# Substitutions in a minibinder against L-glyceraldehyde 3-phosphate reductase

The binder covers a surface of L-glyceraldehyde 3-phosphate reductase made mostly of loops, with some helical stretches. Aromatic rings and prolines offer packing surfaces there, among serines, charged side chains and backbone groups available for hydrogen bonding.

Target sequence: MEYRRMGRAGLKLSALSLGAWVTYGGQVGQEIAEQCMAAAYEHGVNFFDNAESYAGGNAEIVMGNVIKKLGWRREGLVVSTKVFWGGDGPNDTGLSHKHIIEGVNNALRRLQMEYVDLVFCHRPDPQTPIEETVRAMDIVIKQGKAFYWGTSEWSAAEIMAADGIARRYGLTPPSMEQPEYNMLHRQRFEKEYAPLYRDLGYGTTIWSPLASGVLTGKYNDGIPEGTRAALPGYEWLRNSAVTPERVEKVKKLKPIADELGCTTAQMALAWCLTNPNVSTVITGASRAEQVHENMKALDVLPKLTDEVLARIEEVLDNRPR

Starting binder, with 63 residues and three helices: RKYSFEDLEDFGFDIFAFEDFDEFMYRKYLELVKSGKFAPTKEEMQEFKNEFLEIAFEIFGGV

Co-folded model of the target and the binder:
Amino acid sequence: MEYRRMGRAGLKLSALSLGAWVTYGGQVGQEIAEQCMAAAYEHGVNFFDNAESYAGGNAEIVMGNVIKKLGWRREGLVVSTKVFWGGDGPNDTGLSHKHIIEGVNNALRRLQMEYVDLVFCHRPDPQTPIEETVRAMDIVIKQGKAFYWGTSEWSAAEIMAADGIARRYGLTPPSMEQPEYNMLHRQRFEKEYAPLYRDLGYGTTIWSPLASGVLTGKYNDGIPEGTRAALPGYEWLRNSAVTPERVEKVKKLKPIADELGCTTAQMALAWCLTNPNVSTVITGASRAEQVHENMKALDVLPKLTDEVLARIEEVLDNRPR
Amino acid sequence: RKYSFEDLEDFGFDIFAFEDFDEFMYRKYLELVKSGKFAPTKEEMQEFKNEFLEIAFEIFGGV
């Protein structure tokens, strides 16, 4: 396993990490989660990502149960949660001071932990001033309930505003982003976020490294005609998941992966790790075999020479300008 | 026909579809805020969840 600093922070993350979506609650869901988490831990994964919204809070309950059952040393783990969707009341959603405090406390109870290492603002809140959010996160950090706070899918402008507010008032600035990053989606990460890496030393825990599964090749036959996804108002799903342009690129990536002796998915995971601004790649799995398959991306990474990367870039034709 | 997240797992739907769920729910939340609401109701949350599951099944379930 390779370990990377979370930007300029002293925290070290395994280059590959595990998302909490392997858990659905109940005994069957917990057994599957235990198998996936144990497999990841055996490979040296130290970062386990979660959120208050995942399975209505059951993902946090199951993760807490599994860690306790397996007797893992807490100091060896990096555990994250995210706040935004805590319930259906008018103050249960968003990034108000009230919800941040209550959301973190409720997450700690479900996780059976005294602290998380990372807490994310799961999305920008257009209804809450950024200063209110920064002040609430500073309290969470100073109480010792989290060690770093960060953002997910915030603009560079919003992050710089949060940083400026925190530094102006002697508060804790945000440290990391959880953004979408993959071979097919790189503009924000590589271009828009460049000032964050340069000026803030911002860390990243990236999601959707396989572009909603497109980079596995499993959707190469396209989306069936007449589906609800073809209706007006669902363009975001078609454009972000499966498009003719994306599928054509994935088909052209396969010969390169075959020459490297790996799957297209393994090459796509390893490609994310060629960017030094990636602190960790969050992987998903529904069974232990997928964990083992994903970890083989670490064996692919040294095969991504400048020549191989140039061939990949020619196929992608999407380098940010 | 009503789908659940467990039904999508049986069809081989992976964790990446749950990341798309977060994005779908956020887009629905932004529409509500633009309309002058503060948050979705319990019924609206369930309707959005059901809508996402139907779309995801059509795209990722191969039907």

All structures and outcomes here come from computation rather than measurement. Each trial makes substitutions in the binder and is compared with its parent, the best design so far.

## Trial 1: F16R, R27L and E51V

Do F16R, R27L and E51V weaken binding?

Prediction: Yes, severely. In the parent, F16 on helix 2 lies against target S208, P209 and S212, R27 rests on target W236, and E51 on helix 3 hydrogen-bonds to target Y234. The variant cannot be placed reliably, and no single substitution can be blamed.

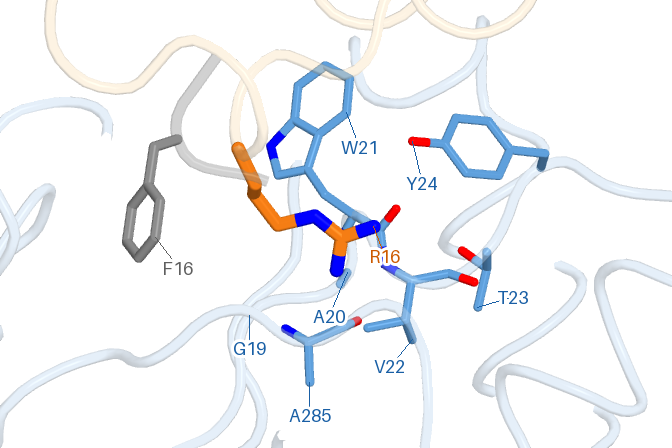
F16R overlaid on the earlier pose near target W21 and V22, with the old side chain gray, the new one orange and target residues blue. Each close-up shows one of several predicted models, with close polar atoms joined by dashes; the text follows the consensus of the predictions, so the two can differ.

## Trial 2: F24P

Should F24P go into the affinity-maturation round?

Prediction: No; it seems to undermine binding badly. Binder F24 packs against target W236, and with proline no dependable pose emerges. Proline removes both the aromatic ring and a backbone hydrogen-bond donor, so it probably costs packing and distorts helix 2.

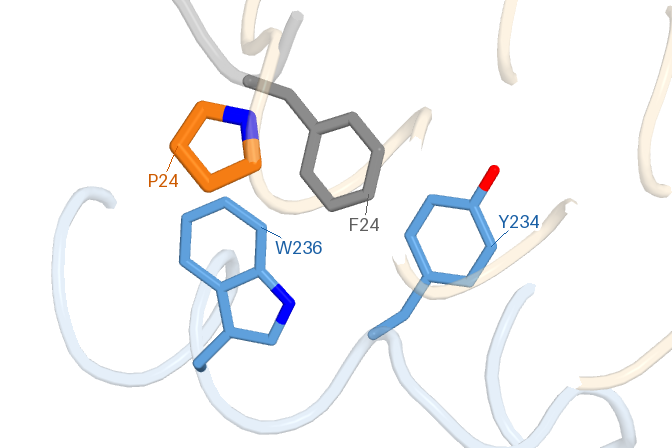
F24P beside target Y234 and W236.

## Trial 3: I55L

Would I55L be a gain or a loss for binding to the target?

Prediction: Neither one. From helix 3, both isomers touch target R228, Y234 and L237, although binder E58 loses its packing with target T227. This patch apparently accepts either branching pattern. The starting design stays.

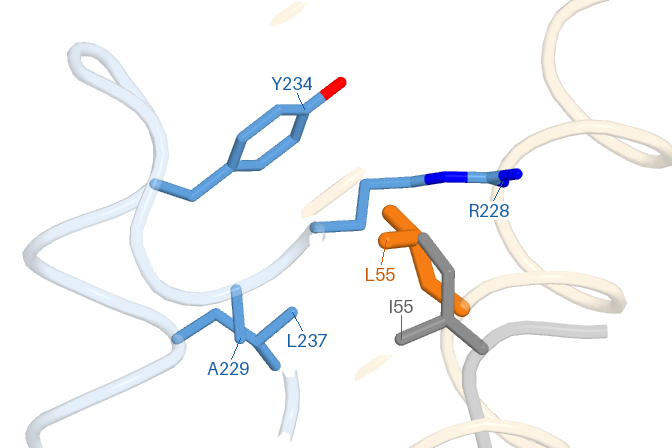
I55L among target R228, Y234 and L237.

## Trial 4: F16D

Does F16D weaken binding?

Prediction: No, it strengthens it, and is carried forward. Phenylalanine touches target S208, P209 and S212, whereas aspartate keeps only S212. A small polar residue may suit this serine-bearing loop better than a bulky ring.

Other contacts shift too, leaving the cause uncertain: binder D20 gains target L237, while binder E54 loses its salt bridge to target R228.

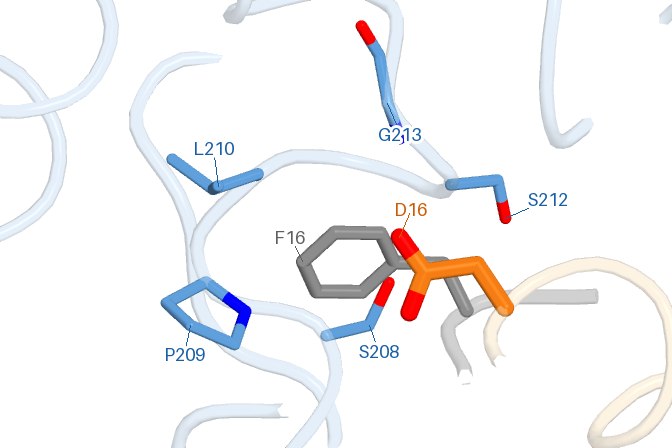
F16D beside target S208, P209 and S212.

## Trial 5: Y26Q, V33I and E58D

Should Y26Q, V33I and E58D go into the affinity-maturation round?

Prediction: No; they seem to undermine binding greatly, and no credible pose remains. Binder Y26, on helix 2, nestles among target F84, W85, R123 and P124 and hydrogen-bonds to the P124 backbone. Binder V33 touches target Q127, while E58 only grazes the target. Losing the tyrosine is the likeliest cause, though it is not tested alone.

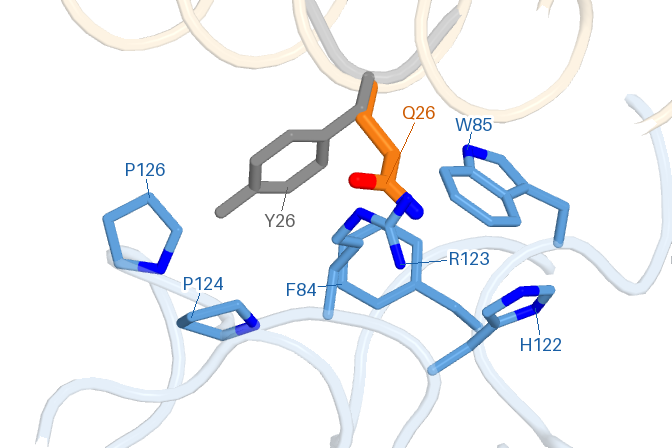
Y26Q overlaid on the earlier pose among target F84, W85, R123 and P124.

## Trial 6: M25Q and Y26M

Would M25Q with Y26M be a gain or a loss?

Prediction: A large loss, with no reliable placement. Binder M25 only brushes target W85, so suspicion again falls on Y26. Methionine is hydrophobic but lacks tyrosine's flat ring and hydroxyl. M25Q could also contribute.

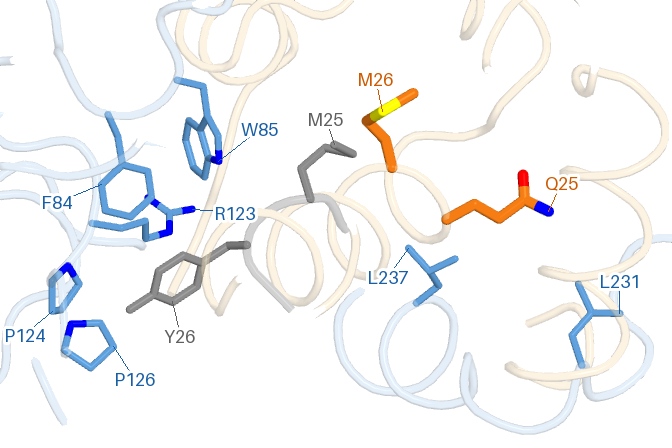
Y26M and M25Q overlaid on the earlier pose near target F84, W85 and P124.

## Trial 7: I15L, R27Q and K37L

Do I15L, R27Q and K37L weaken binding?

Prediction: Yes, sharply. Beforehand, I15 and R27 on helix 2 meet target V22 and W236 respectively, and binder loop residue K37 scarcely reaches target Q127. Without a trustworthy new pose, the contacts cannot explain the decline.

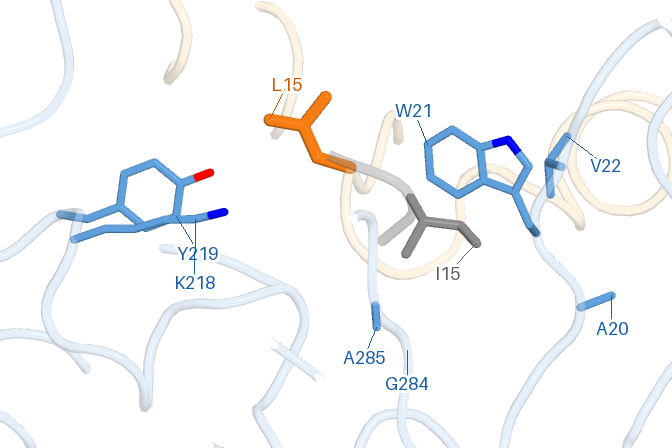
I15L overlaid on the earlier pose near target W21, V22 and G284.

## Trial 8: E19N

Should E19N go into the affinity-maturation round?

Prediction: Optional; binding seems unaffected. On helix 2, glutamate skims target W207 and S208, while the shorter, neutral asparagine settles against W207. Gains and losses elsewhere may cancel: binder E54 regains its salt bridge to target R228, but binder F5 leaves target Y24. The substitution is not kept here.

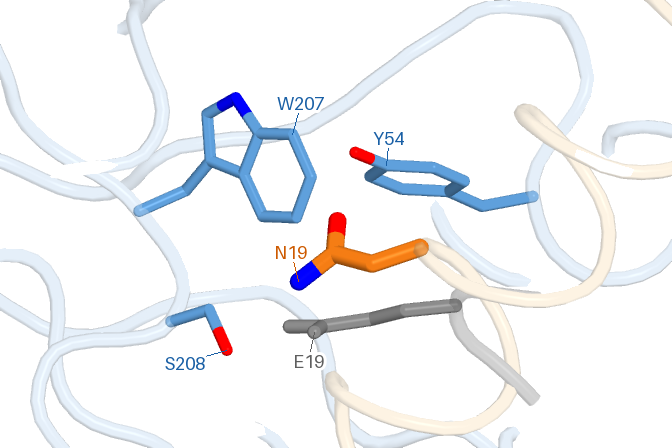
E19N near target Y54, W207 and S208.

## Trial 9: M45K

Would M45K be a gain or a loss for binding?

Prediction: A gain. Methionine on helix 3 simply rests against target D88. Lysine keeps that contact and adds a salt bridge to D88 and a hydrogen bond to the backbone of target G87. Its long, positively charged side chain plausibly complements this acidic loop. M45K joins F16D in the best design so far.

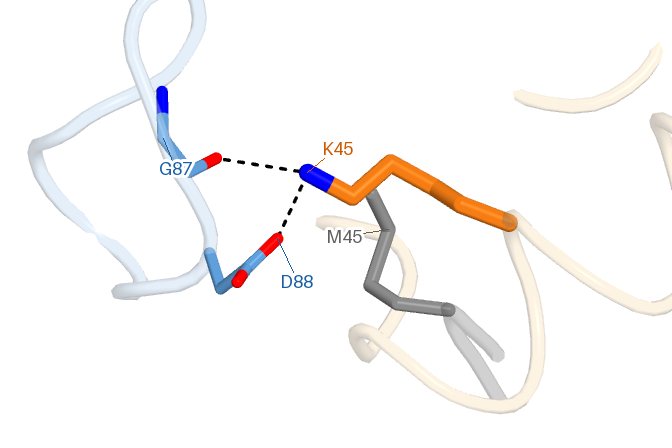
M45K beside target G87 and D88.

## Trial 10: E9I and E19N

Do E9I and E19N weaken binding?

Prediction: No, they strengthen it, and both are kept. On helix 1, E9 hardly reaches the target, whereas isoleucine packs against target W21. Binder N19 retains target W207, gives up W21, and hydrogen-bonds to target S208, whose backbone the glutamate engages in the parent.

E19N alone is neutral in trial 8, which points toward the new hydrophobic contact, but the parent differs and the two may cooperate.

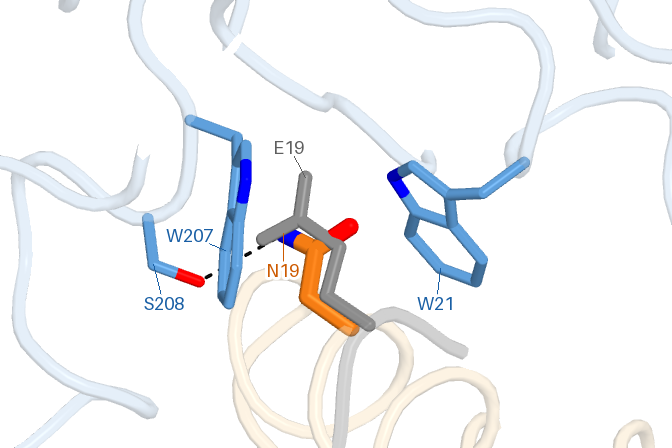
E19N among target W21, W207 and S208.

## Trial 11: F18Y and E58Q

Should F18Y and E58Q go into the affinity-maturation round?

Prediction: Optional; binding seems unchanged. Tyrosine on helix 2 keeps target W21 and adds V22. On helix 3, residue 58 trades packing against target R228 for a backbone-to-backbone hydrogen bond with target G226, and binder F60 loses target Y219. These exchanges appear to balance, and neither substitution is kept.

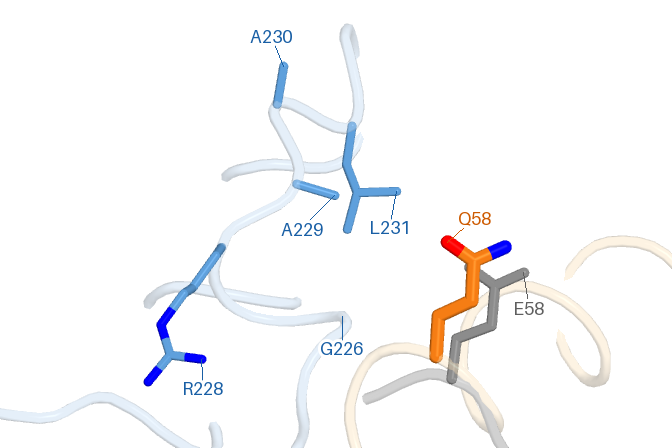
E58Q near target G226 and R228.

## Trial 12: F5D and I15L

Would F5D with I15L be a gain or a loss?

Prediction: A heavy loss, leaving the pose uncertain. In the parent, F5 on helix 1 meets target Y24, and binder I15 fits against target W21, G284, A285 and S286. Replacing a ring with a charge may spoil the former contact. I15L also appears in trial 7's decline, but is not isolated.

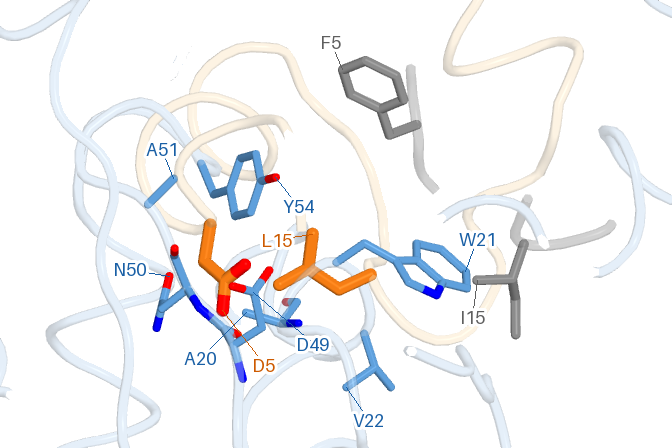
I15L and F5D overlaid on the earlier pose near target W21, V22 and Y54.

## Trial 13: F38H, I55M and I59Y

Do F38H, I55M and I59Y weaken binding?

Prediction: Yes, greatly. Binder loop residue 38 loses target P90 and its backbone hydrogen bond to target Q127. On helix 3, residue 55 moves from target Y234 to L237, while residue 59 leaves L237 for target T227, A229, A241 and the V242 backbone.

Binder D16 and N19 also lose their hydrogen bonds to target S208. The bulkier tyrosine may shift the binder, making local contacts at the expense of distant ones, though its role is not isolated.

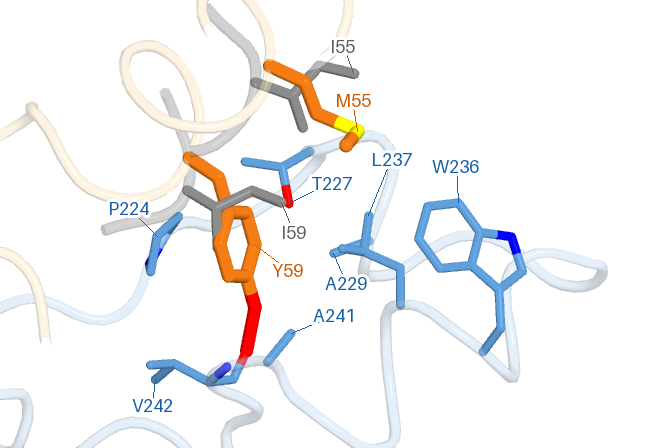
I59Y and I55M near target T227, L237, A241 and V242.

## Trial 14: I15P, A17I and F60W

Should I15P, A17I and F60W go into the affinity-maturation round?

Prediction: Yes; they seem to boost binding, and all are kept. On helix 3, tryptophan retains phenylalanine's contacts with target S212, Y219, A241 and V242 and adds L237, perhaps filling this largely hydrophobic patch better.

Binder P15 keeps target G284 and A285 but loses W21 and S286. It begins helix 2, where proline is generally easier to accommodate than mid-helix. Binder residue 17 only brushes target S212 before and after. The credit belongs to the set.

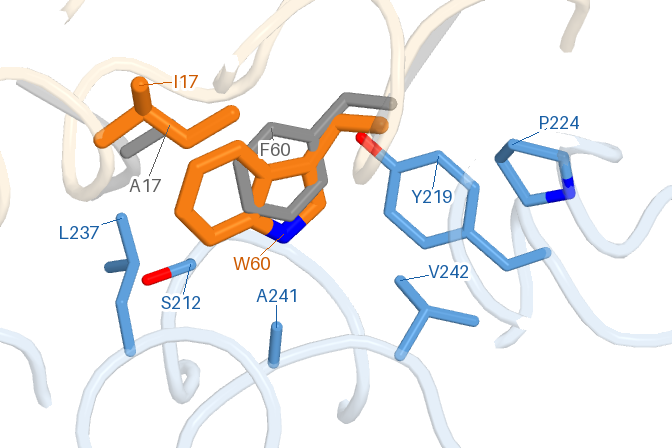
F60W and A17I near target S212, Y219 and L237.

## Trial 15: D14E and F38L

Would D14E with F38L be a gain or a loss?

Prediction: Neither one, so they are not kept. Both sit in binder loops. The longer glutamate leaves target S212, reaches T216 and forms a salt bridge with target K218, possibly too solvent-exposed to add much. Leucine preserves the backbone hydrogen bond to target Q127, which apparently needs no aromatic ring.

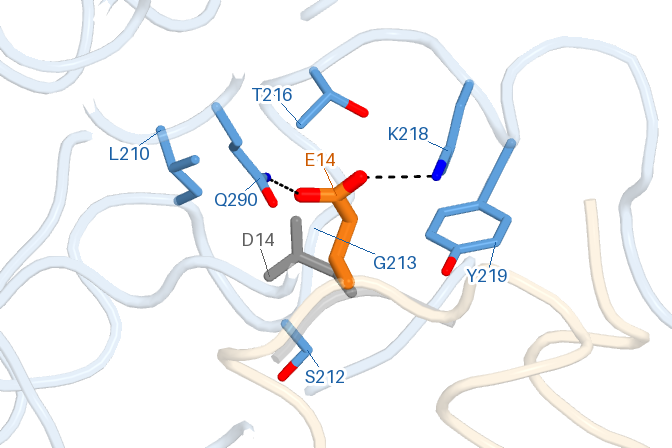
D14E near target G213, T216 and K218.

## The resulting design

The best design overall comes from trial 14. It carries E9I, I15P, F16D, A17I, E19N, M45K and F60W, and is predicted to bind far better than the start, with a confidently modelled interface.

Final sequence: RKYSFEDLIDFGFDPDIFNDFDEFMYRKYLELVKSGKFAPTKEEKQEFKNEFLEIAFEIWGGV

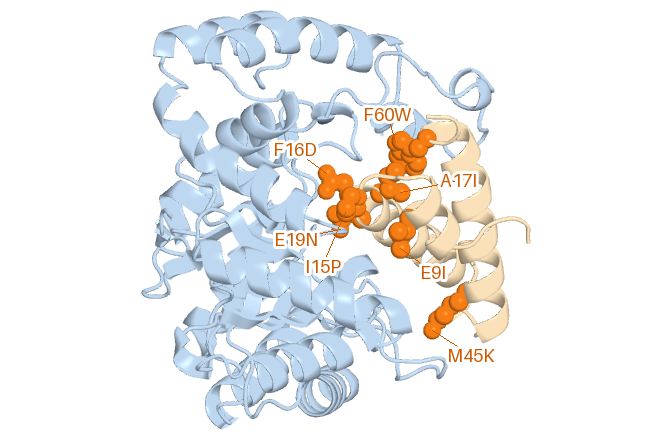
The final complex, with the target pale blue, the binder pale orange and side chains that differ from the start as orange spheres.

## What does this target want from a binder?

The predictions favor an intact helix 2 carrying aromatic side chains: F24 against target Y234 and W236, and Y26 and Y29 against target F84 and W85. Earlier in that helix, they favor small polar residues, D16 and possibly N19, facing the target loop around S208.

On helix 3, they favor a positive charge at position 45 opposite target D88, and aliphatic residues at 55 and 59 near target Y234 and L237. Binder I9, P15 and W60 are also favored, though only in combinations.

The predictions argue against a mid-helix proline at binder position 24. Less certainly, because the substitutions come in groups, they warn against removing the rings at 5 or 26, or placing leucine at 15, arginine at 16 or tyrosine at 59.